The target was a LytR/AlgR family response regulator transcription factor from Chitinophagaceae.

Target sequence: MMIPFFVWKSKQLLPVNPEDVLFLRAMGNYTEVVLRNYKLFMVRSTLLNALKKLPPELFIKTHRGWAVSILHIVNVEKDTVKVGKTAIPISRKLYKTVLGQLNVIE

Starting minibinder sequence: MRKEELYKIAKRIGEEFKKENGSDDLLNSFMVRRFYKRAMKVFKEIVSDSDKELLEEFEDAVFEVIEEFRESQ

Predicted starting complex, target first:
Amino acid sequence: MMIPFFVWKSKQLLPVNPEDVLFLRAMGNYTEVVLRNYKLFMVRSTLLNALKKLPPELFIKTHRGWAVSILHIVNVEKDTVKVGKTAIPISRKLYKTVLGQLNVIE
Amino acid sequence: MRKEELYKIAKRIGEEFKKENGSDDLLNSFMVRRFYKRAMKVFKEIVSDSDKELLEEFEDAVFEVIEEFRESQ
């Protein structure tokens, strides 16, 4: 059972199920949290700090400015991961680390 | 530069952006990023020697404007 995390929206704290998150994207001192229904939240947090509030086994940082949910990966290629309908970059530096965080049967 | 001036600048940029795009485009991730990038470009043109605190205050103003537009939808 996953513990929800909370985000501020206007003057309310709203619970979010980590299983509903597709990916996170950094924008300056804010992080965009995109859900599988493509609803989004802008949170005042760095990507790294936001990830600390999420289950580490479910979220993979693929790029300096991106992290994805393992639950919603459609496929992984050399320089991209497709999550839902969105293609997300994988930096060259992080490629092997990303593969190591996946449960690859070989 | 004061926070109210930064907010007014961000608000004006957002209104111009909304008119150019014609609808509730600030509701999706793509348009949020386009607005953010335009706002940061304008900020650099206004302040040649920016510091971290002023940049953070302007970013807060930008995201406040984004939330206002999303709430008005």

All structures, and the effect of every mutation, were inferred from computational predictions rather than measured.

## Candidate 1

The binder mutations Leu27Ile/Glu59Leu/Glu67Asp were predicted to diminish binding sharply, and the starting design remained the parent. In that design, Glu59 on helix 3 hydrogen-bonded to the backbone of target Asn29, a bond that a leucine side chain cannot make. Loop residue Leu27 only grazed target Leu40, and Glu67 on helix 3 only grazed target Lys9 and Met42. The candidate could not be placed reliably on the target, so loss of the Glu59 bond was a plausible but unconfirmed cause.

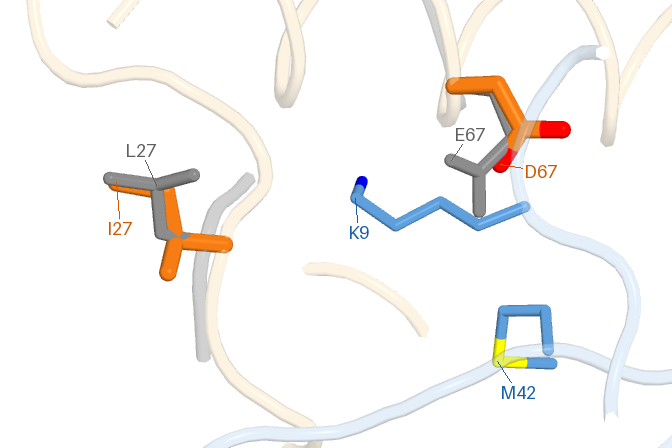
Glu67Asp and Leu27Ile overlaid on the parent's pose, with old side chains in gray, new ones in orange, and target Lys9 and Met42 in blue. The close-ups each come from a single predicted structure, whose polar contacts are dashed; the text counts only contacts that most of the models share.

## Candidate 2

Arg33Gly/Phe63His greatly underperformed the parent in silico and was dropped. Binder Arg33 on helix 2 had rested against target Arg25 and Met27, while Phe63 on helix 3 covered target Met27, Tyr30 and Met42. Glycine removes a side chain and tends to destabilize helices, and histidine brings polarity to a largely hydrophobic patch. Either could explain why no dependable complex was modelled.

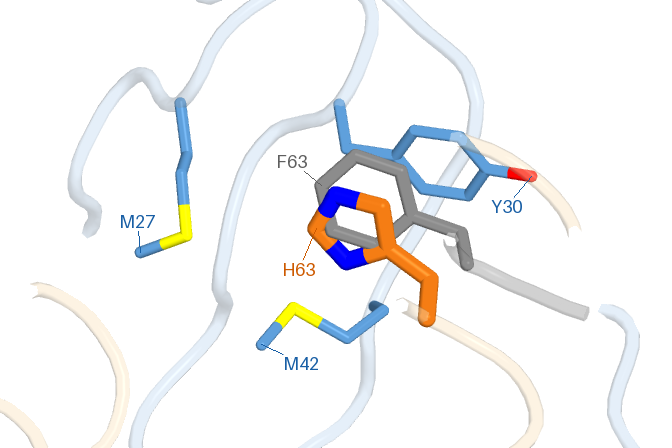
Phe63His with target Met27, Tyr30 and Met42.

## Candidate 3

Predicted binding fell steeply with Ser29His/Glu59Leu/Phe63Ile, and the parent was kept. On binder helix 2, the small Ser29 had hydrogen-bonded to target Glu32, an arrangement that a bulkier histidine might not reproduce. Leu59 again removed the group that bonded to the target Asn29 backbone, while Ile63 kept a hydrophobic side chain but changed its shape. The binding mode was too uncertain to reveal which mutation mattered.

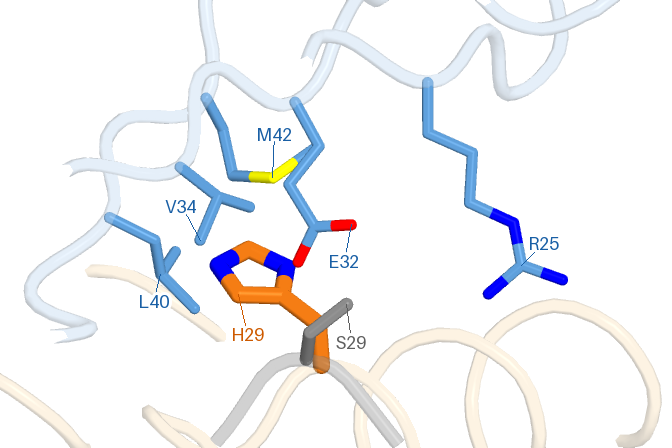
Ser29His superimposed on the parent's pose, with target Arg25, Glu32, Val34, Leu40 and Met42.

## Candidate 4

Ser29Lys/Glu59Ala/Asp60Glu underperformed by a wide margin in silico and was discarded. Asp60, on the parent's helix 3, made a hydrogen bond to target Tyr30 and a salt bridge with target Arg44. Glutamate keeps the charge but carries it one methylene farther out, possibly too far to serve both partners. The other two mutations replaced the side chains bonded to target Glu32 and Asn29, so three polar sites changed at once. No reliable pose emerged.

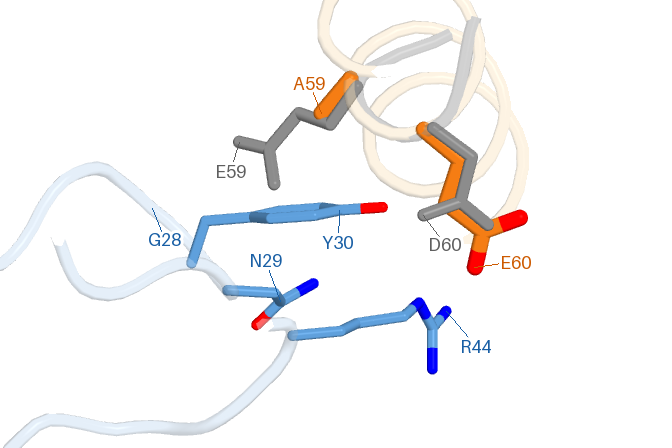
Asp60Glu and Glu59Ala overlaid on the parent's pose, with target Gly28, Asn29, Tyr30 and Arg44.

## Candidate 5

A large loss of binding was predicted for Arg33Glu/Asp60Met, leaving the parent in place. Binder Arg33 lay close to the similarly charged target Arg25, so glutamate could in principle have relieved a repulsion. Methionine at position 60, however, could not replace the aspartate's polar bonds to target Tyr30 and Arg44. That loss may have outweighed any benefit, although the new contacts could not be modelled with confidence.

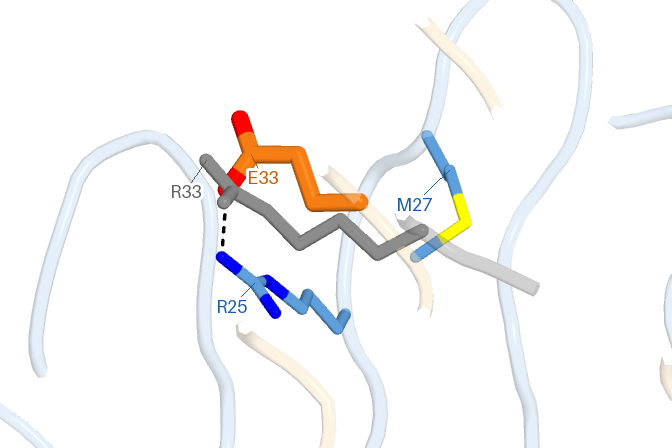
Arg33Glu with target Arg25 and Met27.

## Candidate 6

Asn28Ala/Phe63Val outperformed the starting design in silico and became the parent. Binder Val63 still lay against target Tyr30 and Met42 but no longer reached Met27. In the binder's loop, Ala28 gave up a marginal contact with target Leu40.

Elsewhere, binder Arg33 gained a salt bridge with target Glu32, while binder Ser29 lost its bond to that residue. Binder Glu59 added packing and another hydrogen bond with target Asn29. The smaller valine may have let the helices settle into a better fit, though it was not tested alone.

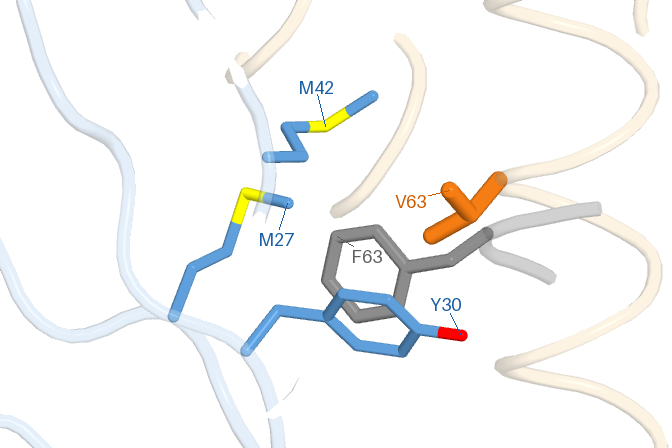
Phe63Val with target Met27, Tyr30 and Met42.

## Candidate 7

Arg33His/Glu56Asp was predicted to boost binding, and both mutations were carried forward. Binder His33 packed against target Arg25, Met27 and Glu32 and hydrogen-bonded to Glu32. It gave up the arginine's salt bridge and a bond to the target Ala26 backbone, but a mostly neutral ring probably eased the repulsion from Arg25.

On binder helix 3, Glu56 had simply leaned on target Asn29, whereas the shorter Asp56 hydrogen-bonded to it. Either mutation could have driven the gain, which came despite binder Ile66 losing its packing against target Met42.

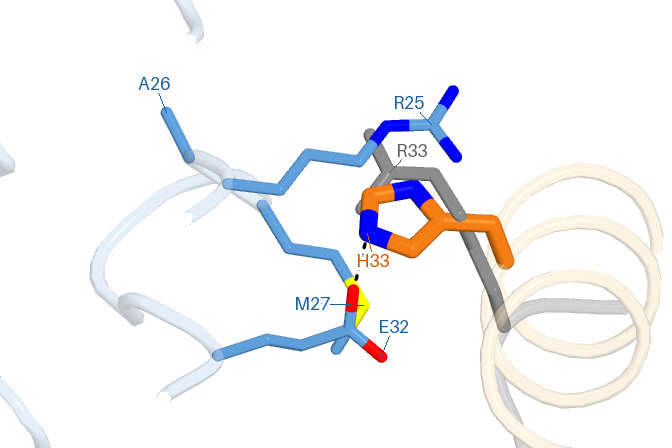
Arg33His with target Arg25, Ala26, Met27 and Glu32.

## Candidate 8

His33Arg/Asp60Gly severely underperformed the new parent in silico and was rejected. Binder Arg33 recovered its bonds to target Glu32 and Ala26, along with its unfavorable closeness to target Arg25. Gly60 lost both the hydrogen bond to target Tyr30 and the salt bridge with target Arg44, and binder Glu59 no longer packed against target Gly28. Because earlier parents had accommodated Arg33, the missing Asp60 carboxylate was the likelier main cause.

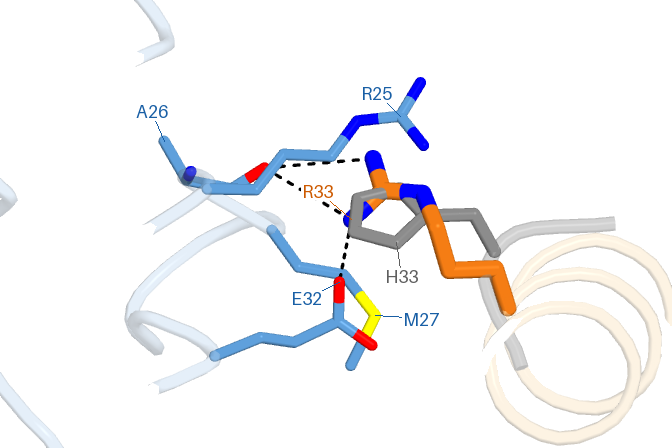
His33Arg with target Arg25, Ala26, Met27 and Glu32.

## Candidate 9

The pair His33Trp/Tyr36Leu was expected to diminish binding greatly and was not kept. In the parent, both of these helix 2 residues lay against target Met27. Tryptophan may have been too large to preserve the histidine's bond to target Glu32, and leucine lacks the aromatic face that often suits methionine. Without a trustworthy pose, neither explanation could be checked.

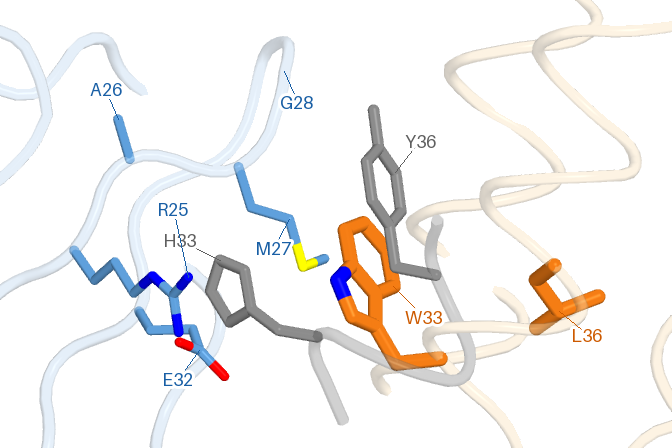
His33Trp and Tyr36Leu overlaid on the parent's pose, with target Arg25, Ala26, Met27, Gly28 and Glu32.

## Candidate 10

With Lys52Arg/Glu59Asp/Ile66Glu, computed binding dropped far below that of the parent, which was retained. Binder Glu59 had stretched along target Gly28, Asn29 and Tyr30 and made hydrogen bonds to Asn29, and aspartate may have been too short to do the same. Lys52 and Ile66, also on helix 3, had only brushed target Asn29 and Met27, respectively, but Glu66 would put a charge near hydrophobic surface. The candidate's position on the target was unresolved.

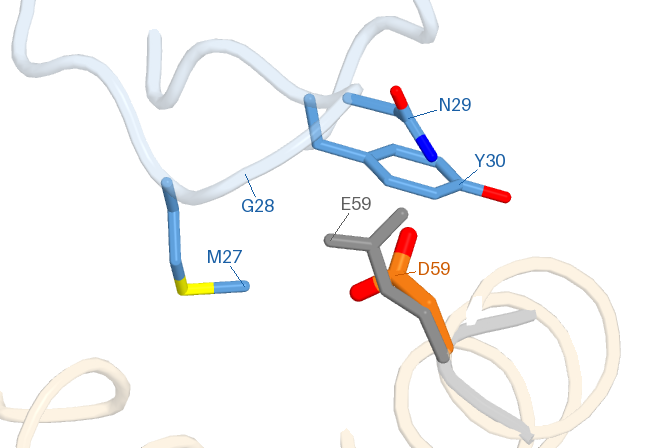
Glu59Asp superimposed on the parent's pose, with target Met27, Gly28, Asn29 and Tyr30.

## Candidate 11

His33Gln/Glu59Gln/Val63Trp underperformed heavily in silico and was set aside. Glutamine can hydrogen-bond, but it lacks both the flat ring that binder His33 presented to target Arg25 and Met27 and the charge that binder Glu59 brought to target Asn29. Tryptophan, larger even than the original phenylalanine, may have crowded target Tyr30 and Met42. The modelled complex was too uncertain to separate these effects.

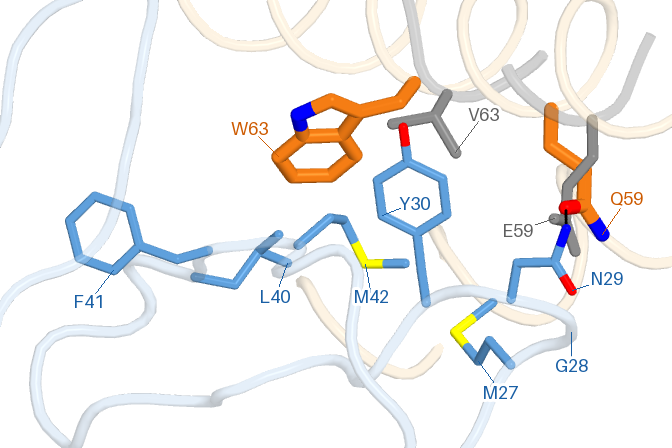
Glu59Gln and Val63Trp with target residues including Met27, Asn29, Tyr30 and Met42.

## Candidate 12

Glu59Thr/Asp60Thr/Glu67Val was predicted to weaken binding severely, so the parent stood. Binder Thr59 made only glancing contact with the target from Met27 to Tyr30. Thr60 bonded to target Asn29 in place of Tyr30 and Arg44, and Val67 had no consistent partner. Binder Tyr36 gained a bond to the target Gly28 backbone, but binder His33 lost its packing with target Met27, and binder Asp56 its bond to Asn29. Short, neutral threonines appeared to be poor substitutes for the two central carboxylates.

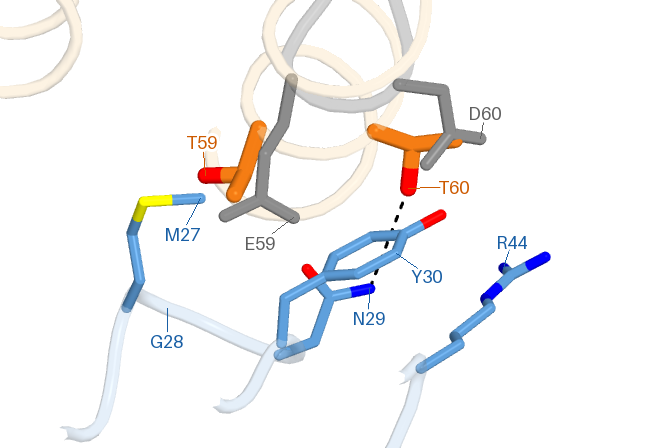
Glu59Thr and Asp60Thr with target Met27, Gly28, Asn29, Tyr30 and Arg44.

## Candidate 13

His33Tyr/Asp60Glu underperformed the parent in silico and was not adopted. Binder Tyr33 kept the packing against target Arg25 and Met27 but lost the hydrogen bond to target Glu32. Glu60 only skimmed target Tyr30 and made no salt bridge with target Arg44, and binder Glu59 lost its packing against target Gly28. Preserving a ring and a negative charge was apparently insufficient when the polar groups moved.

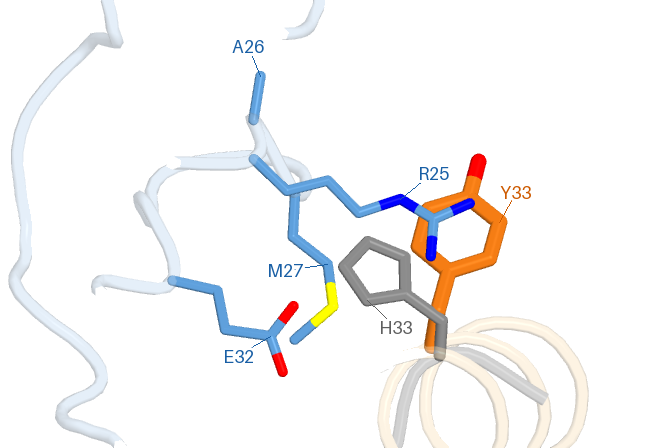
His33Tyr with target Arg25, Ala26, Met27 and Glu32.

## Candidate 14

A boost in binding was predicted for Asp25Gly/Ala28Asn/Phe30Asp, which became the parent. Binder positions 25, in a loop, and 30, on helix 2, had no persistent target contact before or after, and the restored Asn28 only grazed target Leu40. The contacts therefore did not explain the gain. An indirect effect on the loop or the start of helix 2 was possible.

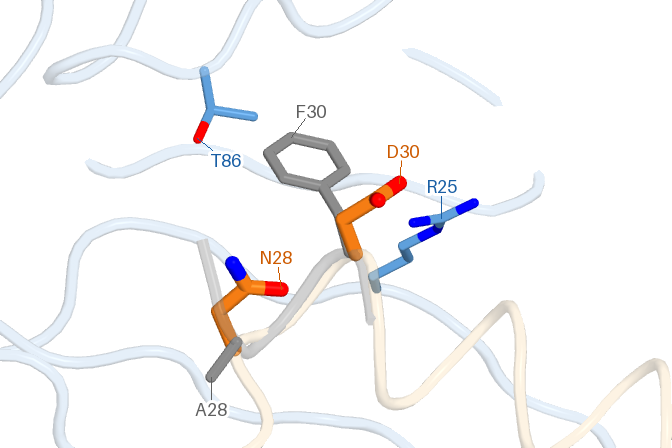
Ala28Asn and Phe30Asp with target Arg25 and Thr86.

## Candidate 15

Tyr36Gln/Glu71Val greatly diminished predicted binding and was dropped. Binder Gln36 still lay against target Met27, as the tyrosine had, though without an aromatic ring. Near the end of helix 3, Glu71 had packed against target Lys9 and formed a salt bridge with it, whereas the uncharged Val71 scarcely reached it. Binder Arg70 also lost its bond to the target Tyr38 backbone. This suggested a loosened helix end, although a cost from Gln36 could not be excluded.

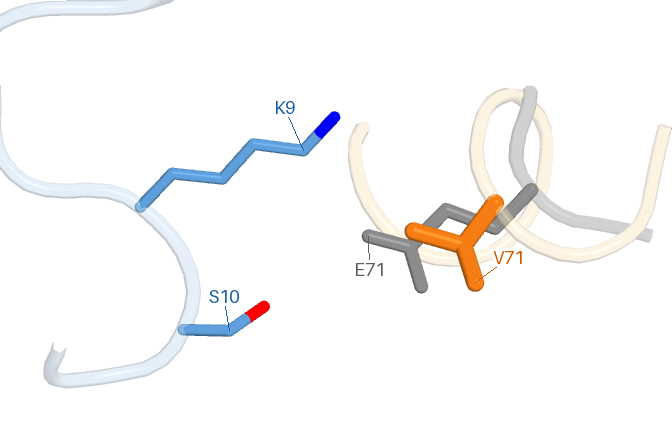
Glu71Val with target Lys9 and Ser10.

## Candidate 16

Ser50Ala/Glu57Ala roughly matched the parent in silico and did not replace it. Binder positions 50, in a loop, and 57, on helix 3, had no lasting contact with the target in either design, consistent with their polar groups being dispensable to the interface.

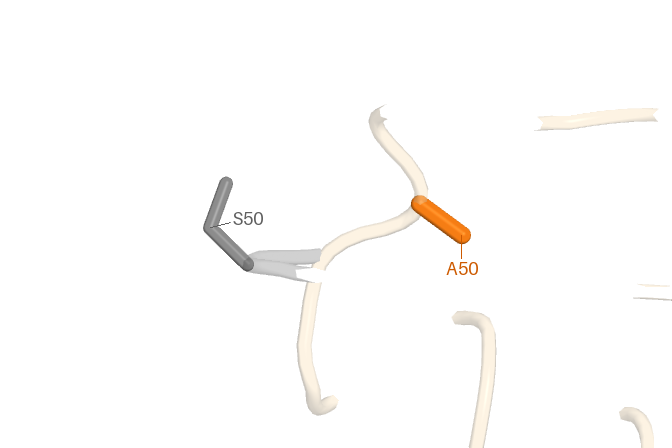
Ser50Ala with the parent overlaid on the new pose and no target residue near enough to show.

## Candidate 17

Predicted binding was essentially unchanged by Val42Glu/Glu68Asp, and the parent was kept. Neither binder position 42 on helix 2 nor position 68 on helix 3 engaged the target steadily before or after, which probably explained why adding one charge and shortening an acidic side chain mattered little.

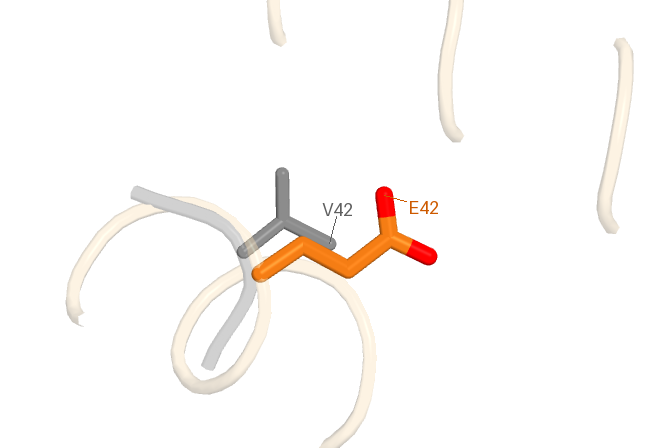
Val42Glu, with no target residue close enough to be drawn.

## Final design

Candidate 14 was the best design overall and far outperformed the starting design in silico, with a confidently predicted interface. It carried Asp25Gly/Phe30Asp/Arg33His/Glu56Asp/Phe63Val, position 28 having returned to asparagine.

Final sequence: MRKEELYKIAKRIGEEFKKENGSDGLLNSDMVHRFYKRAMKVFKEIVSDSDKELLDEFEDAVVEVIEEFRESQ

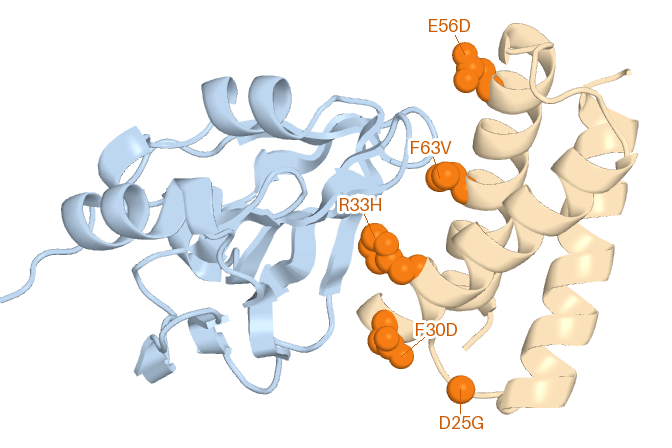
The final complex, with the target in pale blue, the binder in pale orange and side chains that differ from the start as orange spheres.

The predictions favored a binder whose helix 3 presented acidic side chains of particular lengths: Asp56 and Glu59 for target Asn29, Asp60 for target Tyr30 and Arg44, and Glu71 for target Lys9. Among these sat a compact hydrophobic residue, Val63, against target Tyr30 and Met42. Binder Ile66 added packing with Met42, and binder Arg70 rested on target Leu40 while bonding to the target Tyr38 backbone.

On helix 2, the favored arrangement gathered Val32, His33 and Tyr36 around target Met27, with Ser29 and His33 hydrogen-bonding to target Glu32. Histidine appeared to suit position 33 because it offered both packing and that bond without a full positive charge beside target Arg25.

The predictions argued against replacing binder Glu59 or Asp60, even with the other acidic residue. They also disfavored candidates with larger rings at position 33, histidine or tryptophan at 63, a nonaromatic residue at 36, or valine at 71. Since every candidate combined mutations, each of these single-position preferences remained an inference.